# Designing a minibinder against succinate--CoA ligase [ADP-forming] subunit beta

Target sequence: MGMLYEYEAKELFRKHGIPTPANKLYENKESIDEFVKEINQKTFMAKGQALAGGRGKAGLIKKVSAEEAEDYIKSIIGKDHKGKPIQQVMLEEPMTIAKEYYLAIMINNATGNYHVLSSSMGGVDIESVAKEHPEAIFRQDLPIDFEPLPYQFVDLGKKLGFQGRVLNQFTNIMVKMFSMAISKDLTLVEINPLILTEDNKLIAADAKVVVDKNAYYRNKDLAQLKSQIDQYTELELEATEAGISYVELDGEIGIIACGAGLSMATCDLLEYYGSSPANFLDVGGGADREKVHKALDILSREKIKGIFINVFGGITRCDEVAHGIISAKEELNIDVPMVIRLIGTNDKEGIKILEENGFHAFGEMKPAAKKIVELIKGGN

Starting binder sequence: MKTKKEYFEEYKKDLKLLRFPSKNKEVLKRLYKLFEFLEENGDESDIDIKYEVAEIIEILEIRLED

All structures and outcomes described here are computational predictions, and none has been measured experimentally.

## Helix 1 and the start of helix 2

Design 1 changes the binder's leucine 15 to proline and ranks worse than the starting design. Leu15 lies in helix 1 against the target's Gly261, whereas the variant has no reliably predicted placement on the target. Proline lacks a backbone amide hydrogen and may distort the helix that presents this contact.

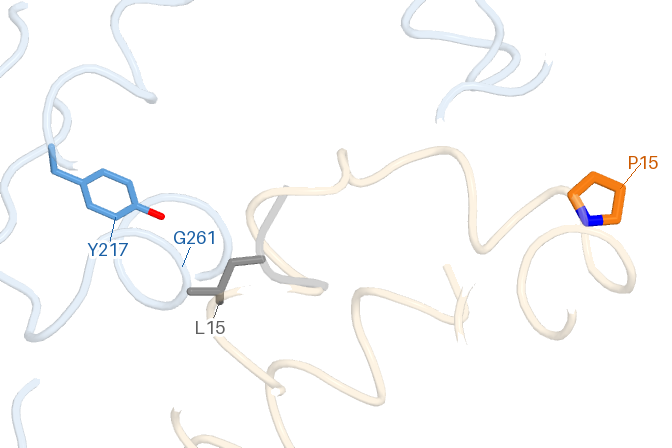
Leucine 15 to proline, overlaid on the earlier pose near Tyr217 and Gly261, with the old side chain gray, the new one orange and target residues blue. These views use one predicted model apiece and draw its polar contacts as dashes; the discussion ignores those that don't recur across predictions.

Substituting leucine 18 to glutamine in design 2 also gives a worse ranking. Leu18, a turn further along helix 1, rests on the same target Gly261, and the variant's binding mode is again uncertain. A polar amide is probably a poor replacement for a hydrocarbon that covers the exposed backbone of a glycine.

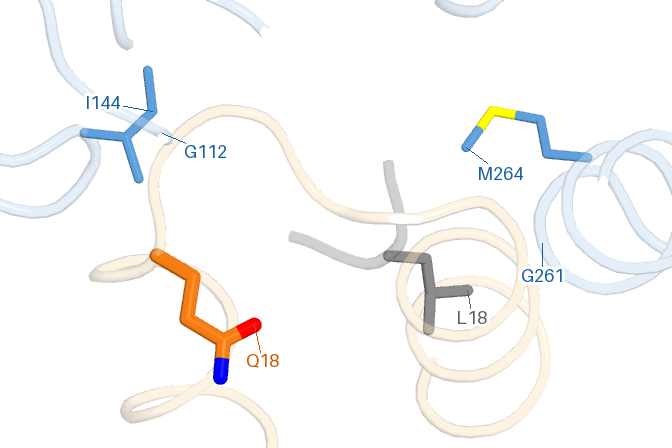
Leucine 18 to glutamine, overlaid on the earlier pose near target Gly112, Ile144, Gly261 and Met264.

Design 3 combines lysine 16 to arginine in helix 1 with isoleucine 56 to valine in helix 3, and it ranks better. Arg16 keeps the salt bridge to target Asp185, while the lysine's hydrogen bond to the Ile182 backbone and its close approach to the like-charged Arg218 both disappear. Val56 still touches target Gly261 but no longer Leu262, and binder Glu52 gains packing on Gly259 and a hydrogen bond to the Gly261 backbone. Reduced repulsion or a closer fit of helix 3 could be responsible, but this design cannot separate them. It becomes the current lead.

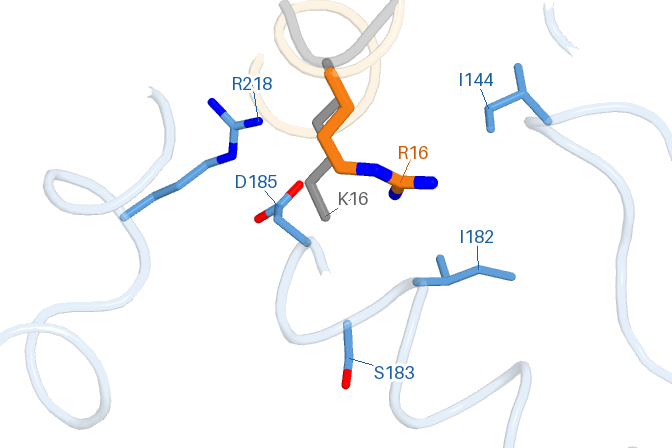
Lysine 16 to arginine, with target Ile144, Ile182, Asp185 and Arg218.

With asparagine 24 to lysine, design 4 ranks far better than the current lead. Asn24, in helix 2, has no persistent contact with the target, but the longer, positively charged lysine forms a salt bridge with target Asp268. This added charge pair is the likely source of the gain, and Lys24 is carried forward.

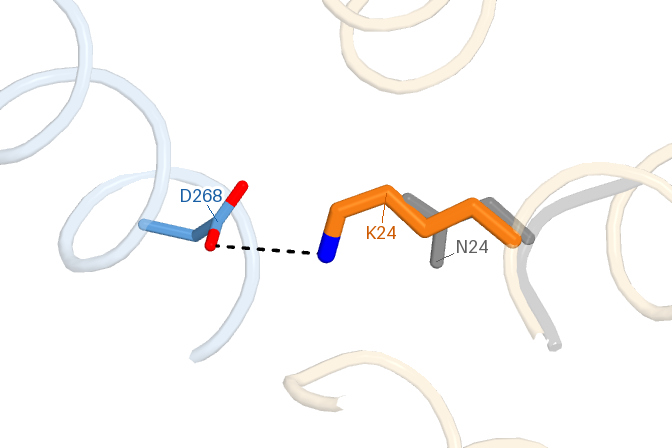
Asparagine 24 to lysine, with target Asp268.

Design 5 pairs lysine 12 to glutamate with lysine 23 to tyrosine and ranks far worse. In the current lead, Lys12 of helix 1 makes no stable target contact, while Lys23 of helix 2 forms a salt bridge with target Asp145. The variant cannot be placed with confidence. Removal of that bridge is a plausible cause, although the two substitutions are confounded here.

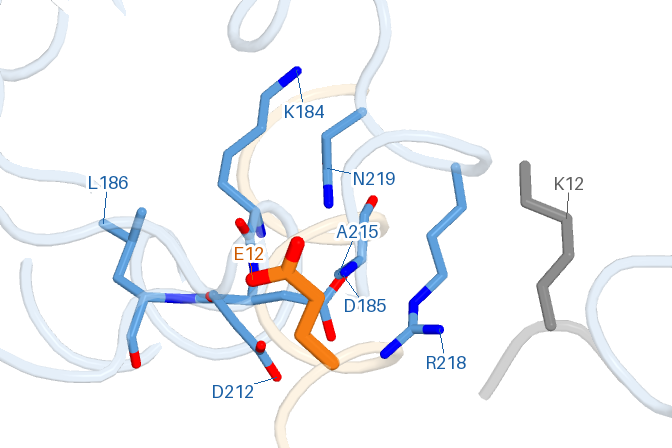
Lysine 12 to glutamate, overlaid on the earlier pose near target Asp185, Asp212 and Arg218.

## Helix 3 and the neighboring nonpolar contacts

Three substitutions make up design 6: leucine 15 to methionine, phenylalanine 20 to leucine and isoleucine 59 to valine. The result ranks far worse. Met15 only grazes target Tyr217 and Gly261, on which Leu15 packs, and Met264. In the loop after helix 1, Leu20 retains target Gly112 and Ile144 but loses the ring's contact with Ile107. Val59 in helix 3 keeps target Ala265, Leu269 and Met365, though binder Ile62 loses Met365. Looser nonpolar packing is a reasonable explanation, with no single substitution identifiable as the cause.

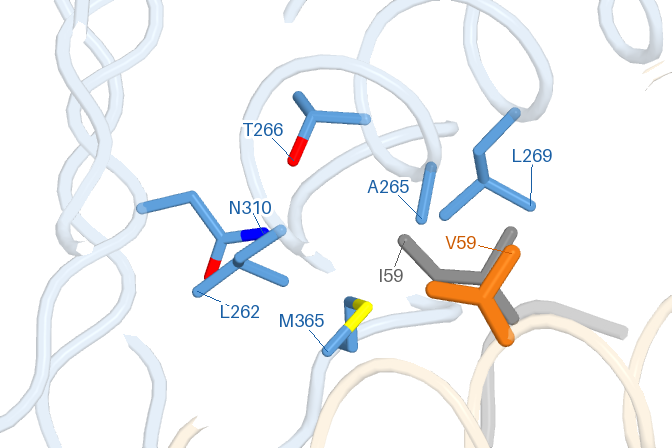
Isoleucine 59 to valine, with target Leu262, Ala265, Leu269 and Met365.

Design 7, glutamate 44 to lysine, ranks worse. Neither side chain at this helix 3 position engages the target consistently, so the contacts do not explain the decline.

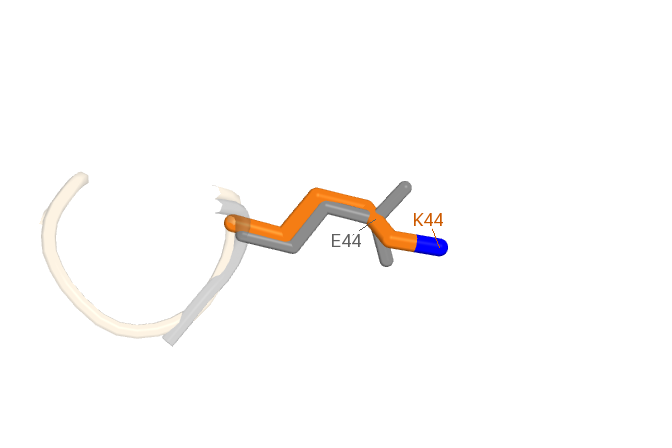
Glutamate 44 to lysine, with no target residue near enough to be drawn.

Changing valine 56 to isoleucine restores the original residue in design 8, which ranks far worse. In the current lead Val56 sits against target Gly261 and Ala265. Isoleucine keeps only Gly261, and binder Ile62 picks up Leu269. The extra carbon may prevent helix 3 from settling against these small target residues, which suggests that valine contributed to the gain in design 3.

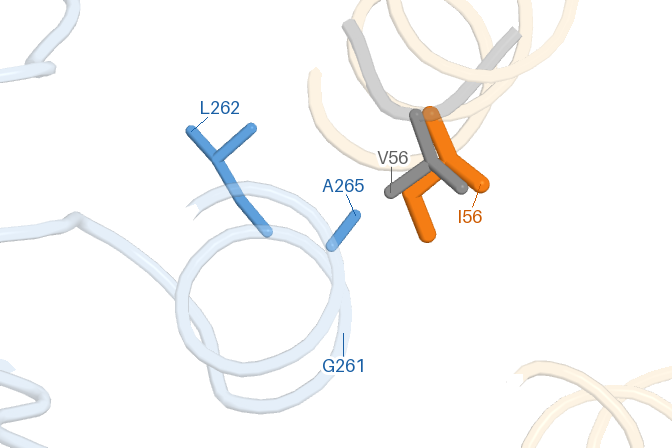
Valine 56 to isoleucine, with target Gly261, Leu262 and Ala265.

Design 9 lengthens aspartate 48 to glutamate and ranks worse. Both helix 3 side chains pack on target Gly285 and Phe312, but glutamate gives up the hydrogen bond to the Gly286 backbone while gaining contact with Gly314. The charge is unchanged, so the shorter reach of aspartate appears to suit this loop.

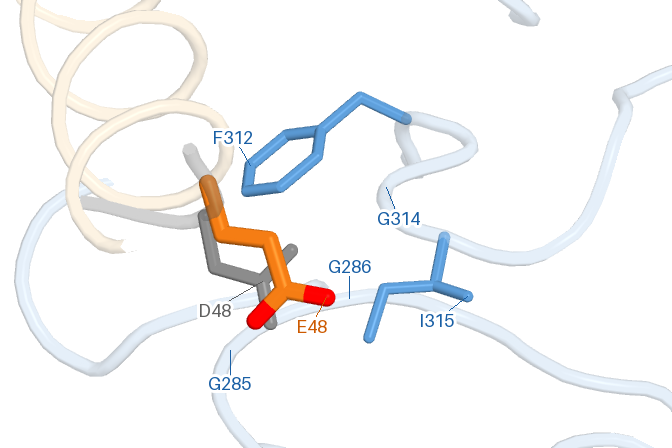
Aspartate 48 to glutamate, with target Gly285, Gly286, Phe312 and Gly314.

Design 10 alters helix 3 with glutamate 52 to arginine, glutamate 55 to aspartate and arginine 63 to valine, and it too ranks worse. Arg52 stays on target Phe312 but loses Gly259 and the hydrogen bond to the Gly261 backbone. Asp55 preserves the salt bridge to target Arg341, whereas Val63 keeps Tyr272 but cannot bridge to Asp268. Binder Leu15 also loses its packing on Tyr217 and Gly261. New contacts made by binder Arg16 and Ile62 apparently do not compensate, and the effect of each substitution remains unresolved.

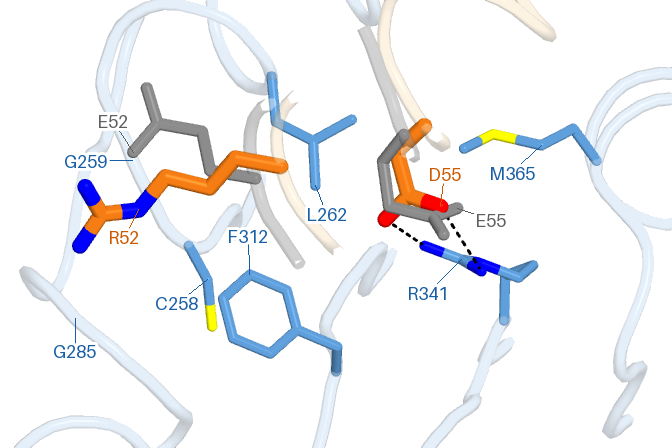
Glutamate 55 to aspartate and glutamate 52 to arginine, with target Gly259, Leu262, Phe312, Arg341 and Met365.

## Charged contacts and the helix 1 face

Lysine 23 to tyrosine, now alone in design 11, ranks far worse. Neutral tyrosine cannot reproduce the salt bridge to target Asp145, and no dependable binding mode is predicted. This substitution is therefore sufficient for a decline like that of design 5, leaving the effect of Glu12 open.

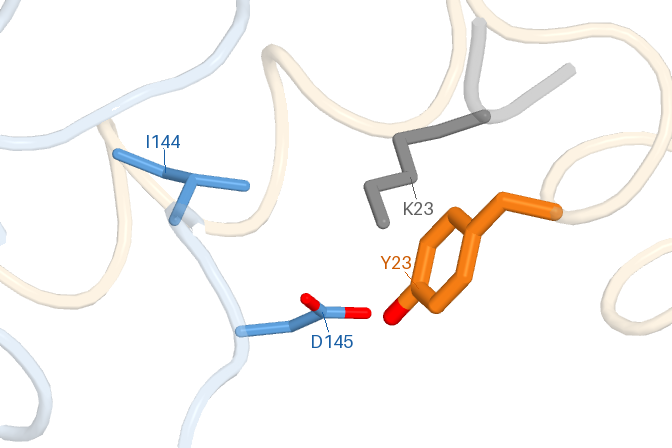
Lysine 23 to tyrosine, overlaid on the earlier pose near target Ile144 and Asp145.

Design 12 carries glutamate 65 to methionine and ranks worse. Glu65, at the end of helix 3, pairs with target Lys366, while methionine finds no lasting partner. Binder Asp66 takes over the bridge and hydrogen-bonds to Tyr273, and binder Arg16 gains a bond to the Ile182 backbone, but these changes seem not to offset the loss.

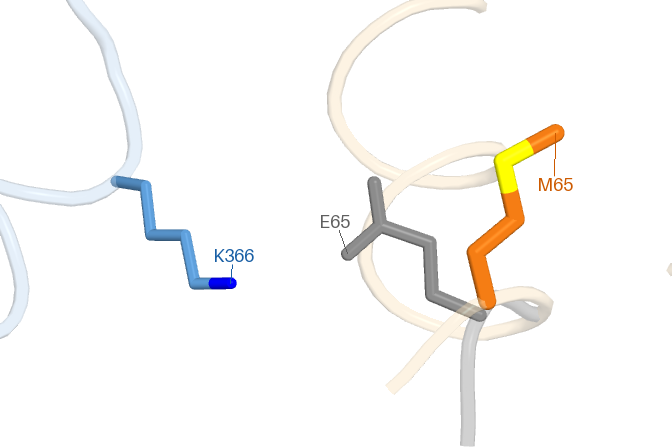
Glutamate 65 to methionine, with target Lys366.

Together, leucine 15 to asparagine and glutamate 58 to aspartate make design 13 rank far worse. In the current lead, Leu15 covers target Tyr217 and Gly261, and Glu58 in helix 3 bridges to Arg341 while packing on Met365. The variant's position on the target is uncertain. Polarity at 15, shorter reach at 58, or both could account for this.

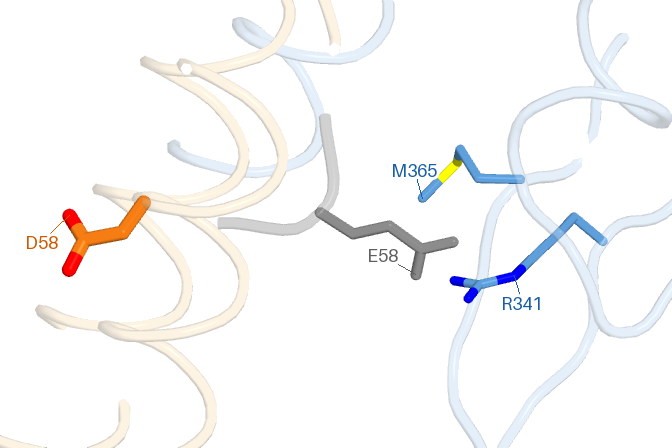
Glutamate 58 to aspartate, overlaid on the earlier pose near target Arg341 and Met365.

Design 14 changes only glutamate 58 to methionine and ranks far worse. Methionine merely brushes target Arg341 and Met365, so the salt bridge is gone, and binder Asp48 also loses its hydrogen bond to the Gly286 backbone. Considered with design 13, this suggests that position 58 needs a negative charge and possibly the full length of glutamate.

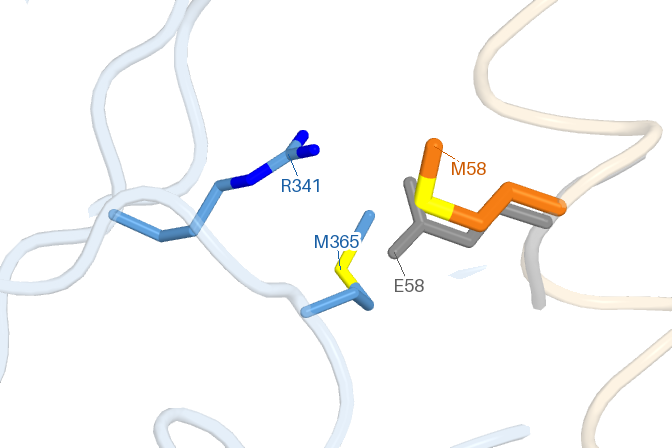
Glutamate 58 to methionine, with target Arg341 and Met365.

Design 15 combines lysine 12 to glutamate, leucine 15 to isoleucine and glutamate 44 to lysine, and it ranks better. Glu12 forms a hydrogen bond to target Tyr217, where lysine had no steady partner. Ile15 leaves Tyr217, keeps Gly261 and adds Ala260 and Met264, while binder Val56 gains Leu262. Lys44 remains out of contact and ranks worse on its own, so the benefit probably arises in helix 1, although neither substitution there is isolated. All three are retained.

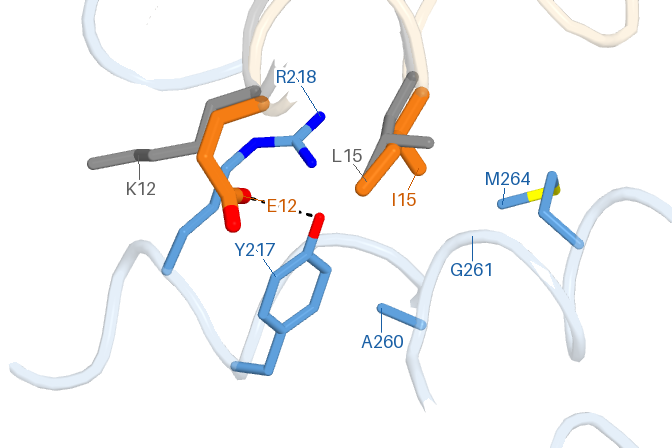
Leucine 15 to isoleucine and lysine 12 to glutamate, with target Tyr217, Arg218, Ala260, Gly261 and Met264.

## The interface as a whole

Design 15 is the best overall and ranks far better than the starting design, with a confidently predicted interface. It differs from the start by Glu12, Ile15, Arg16, Lys24, Lys44 and Val56.

Final binder sequence: MKTKKEYFEEYEKDIRLLRFPSKKKEVLKRLYKLFEFLEENGDKSDIDIKYEVAEVIEILEIRLED

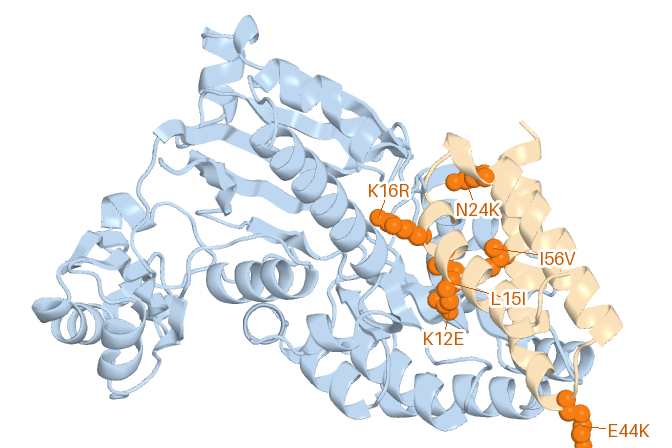
The final complex, with the target pale blue, the binder pale orange and side chains that differ from the start shown as orange spheres.

The predictions favor closely fitted nonpolar side chains over the target helix spanning Ala260 to Leu269. The binder supplies isoleucine or leucine at 15, leucine at 18 and, notably, valine at 56. Binder Ile59 extends this surface to target Met365, and Phe20 covers Ile107 and Ile144, though neither is tested alone.

Around this core, the predictions favor complementary charges: binder Lys24 for target Asp268, Glu58 for Arg341 and Glu65 for Lys366. Lysine is also preferred to tyrosine at binder position 23, even though its bridge to target Asp145 is not among the final contacts. Binder Asp48 suits the target backbone at Gly286. Support is less direct for binder Glu12 at Tyr217, Arg16 at Asp185, Glu52 at Gly261, Glu55 at Arg341 and Arg63 at Asp268, all of which change only in combination.

On the binder, the predictions argue against proline at 15, polar residues in the nonpolar core, extra length at 48 or 56, and neutral replacements for the charges at 23, 58 and 65.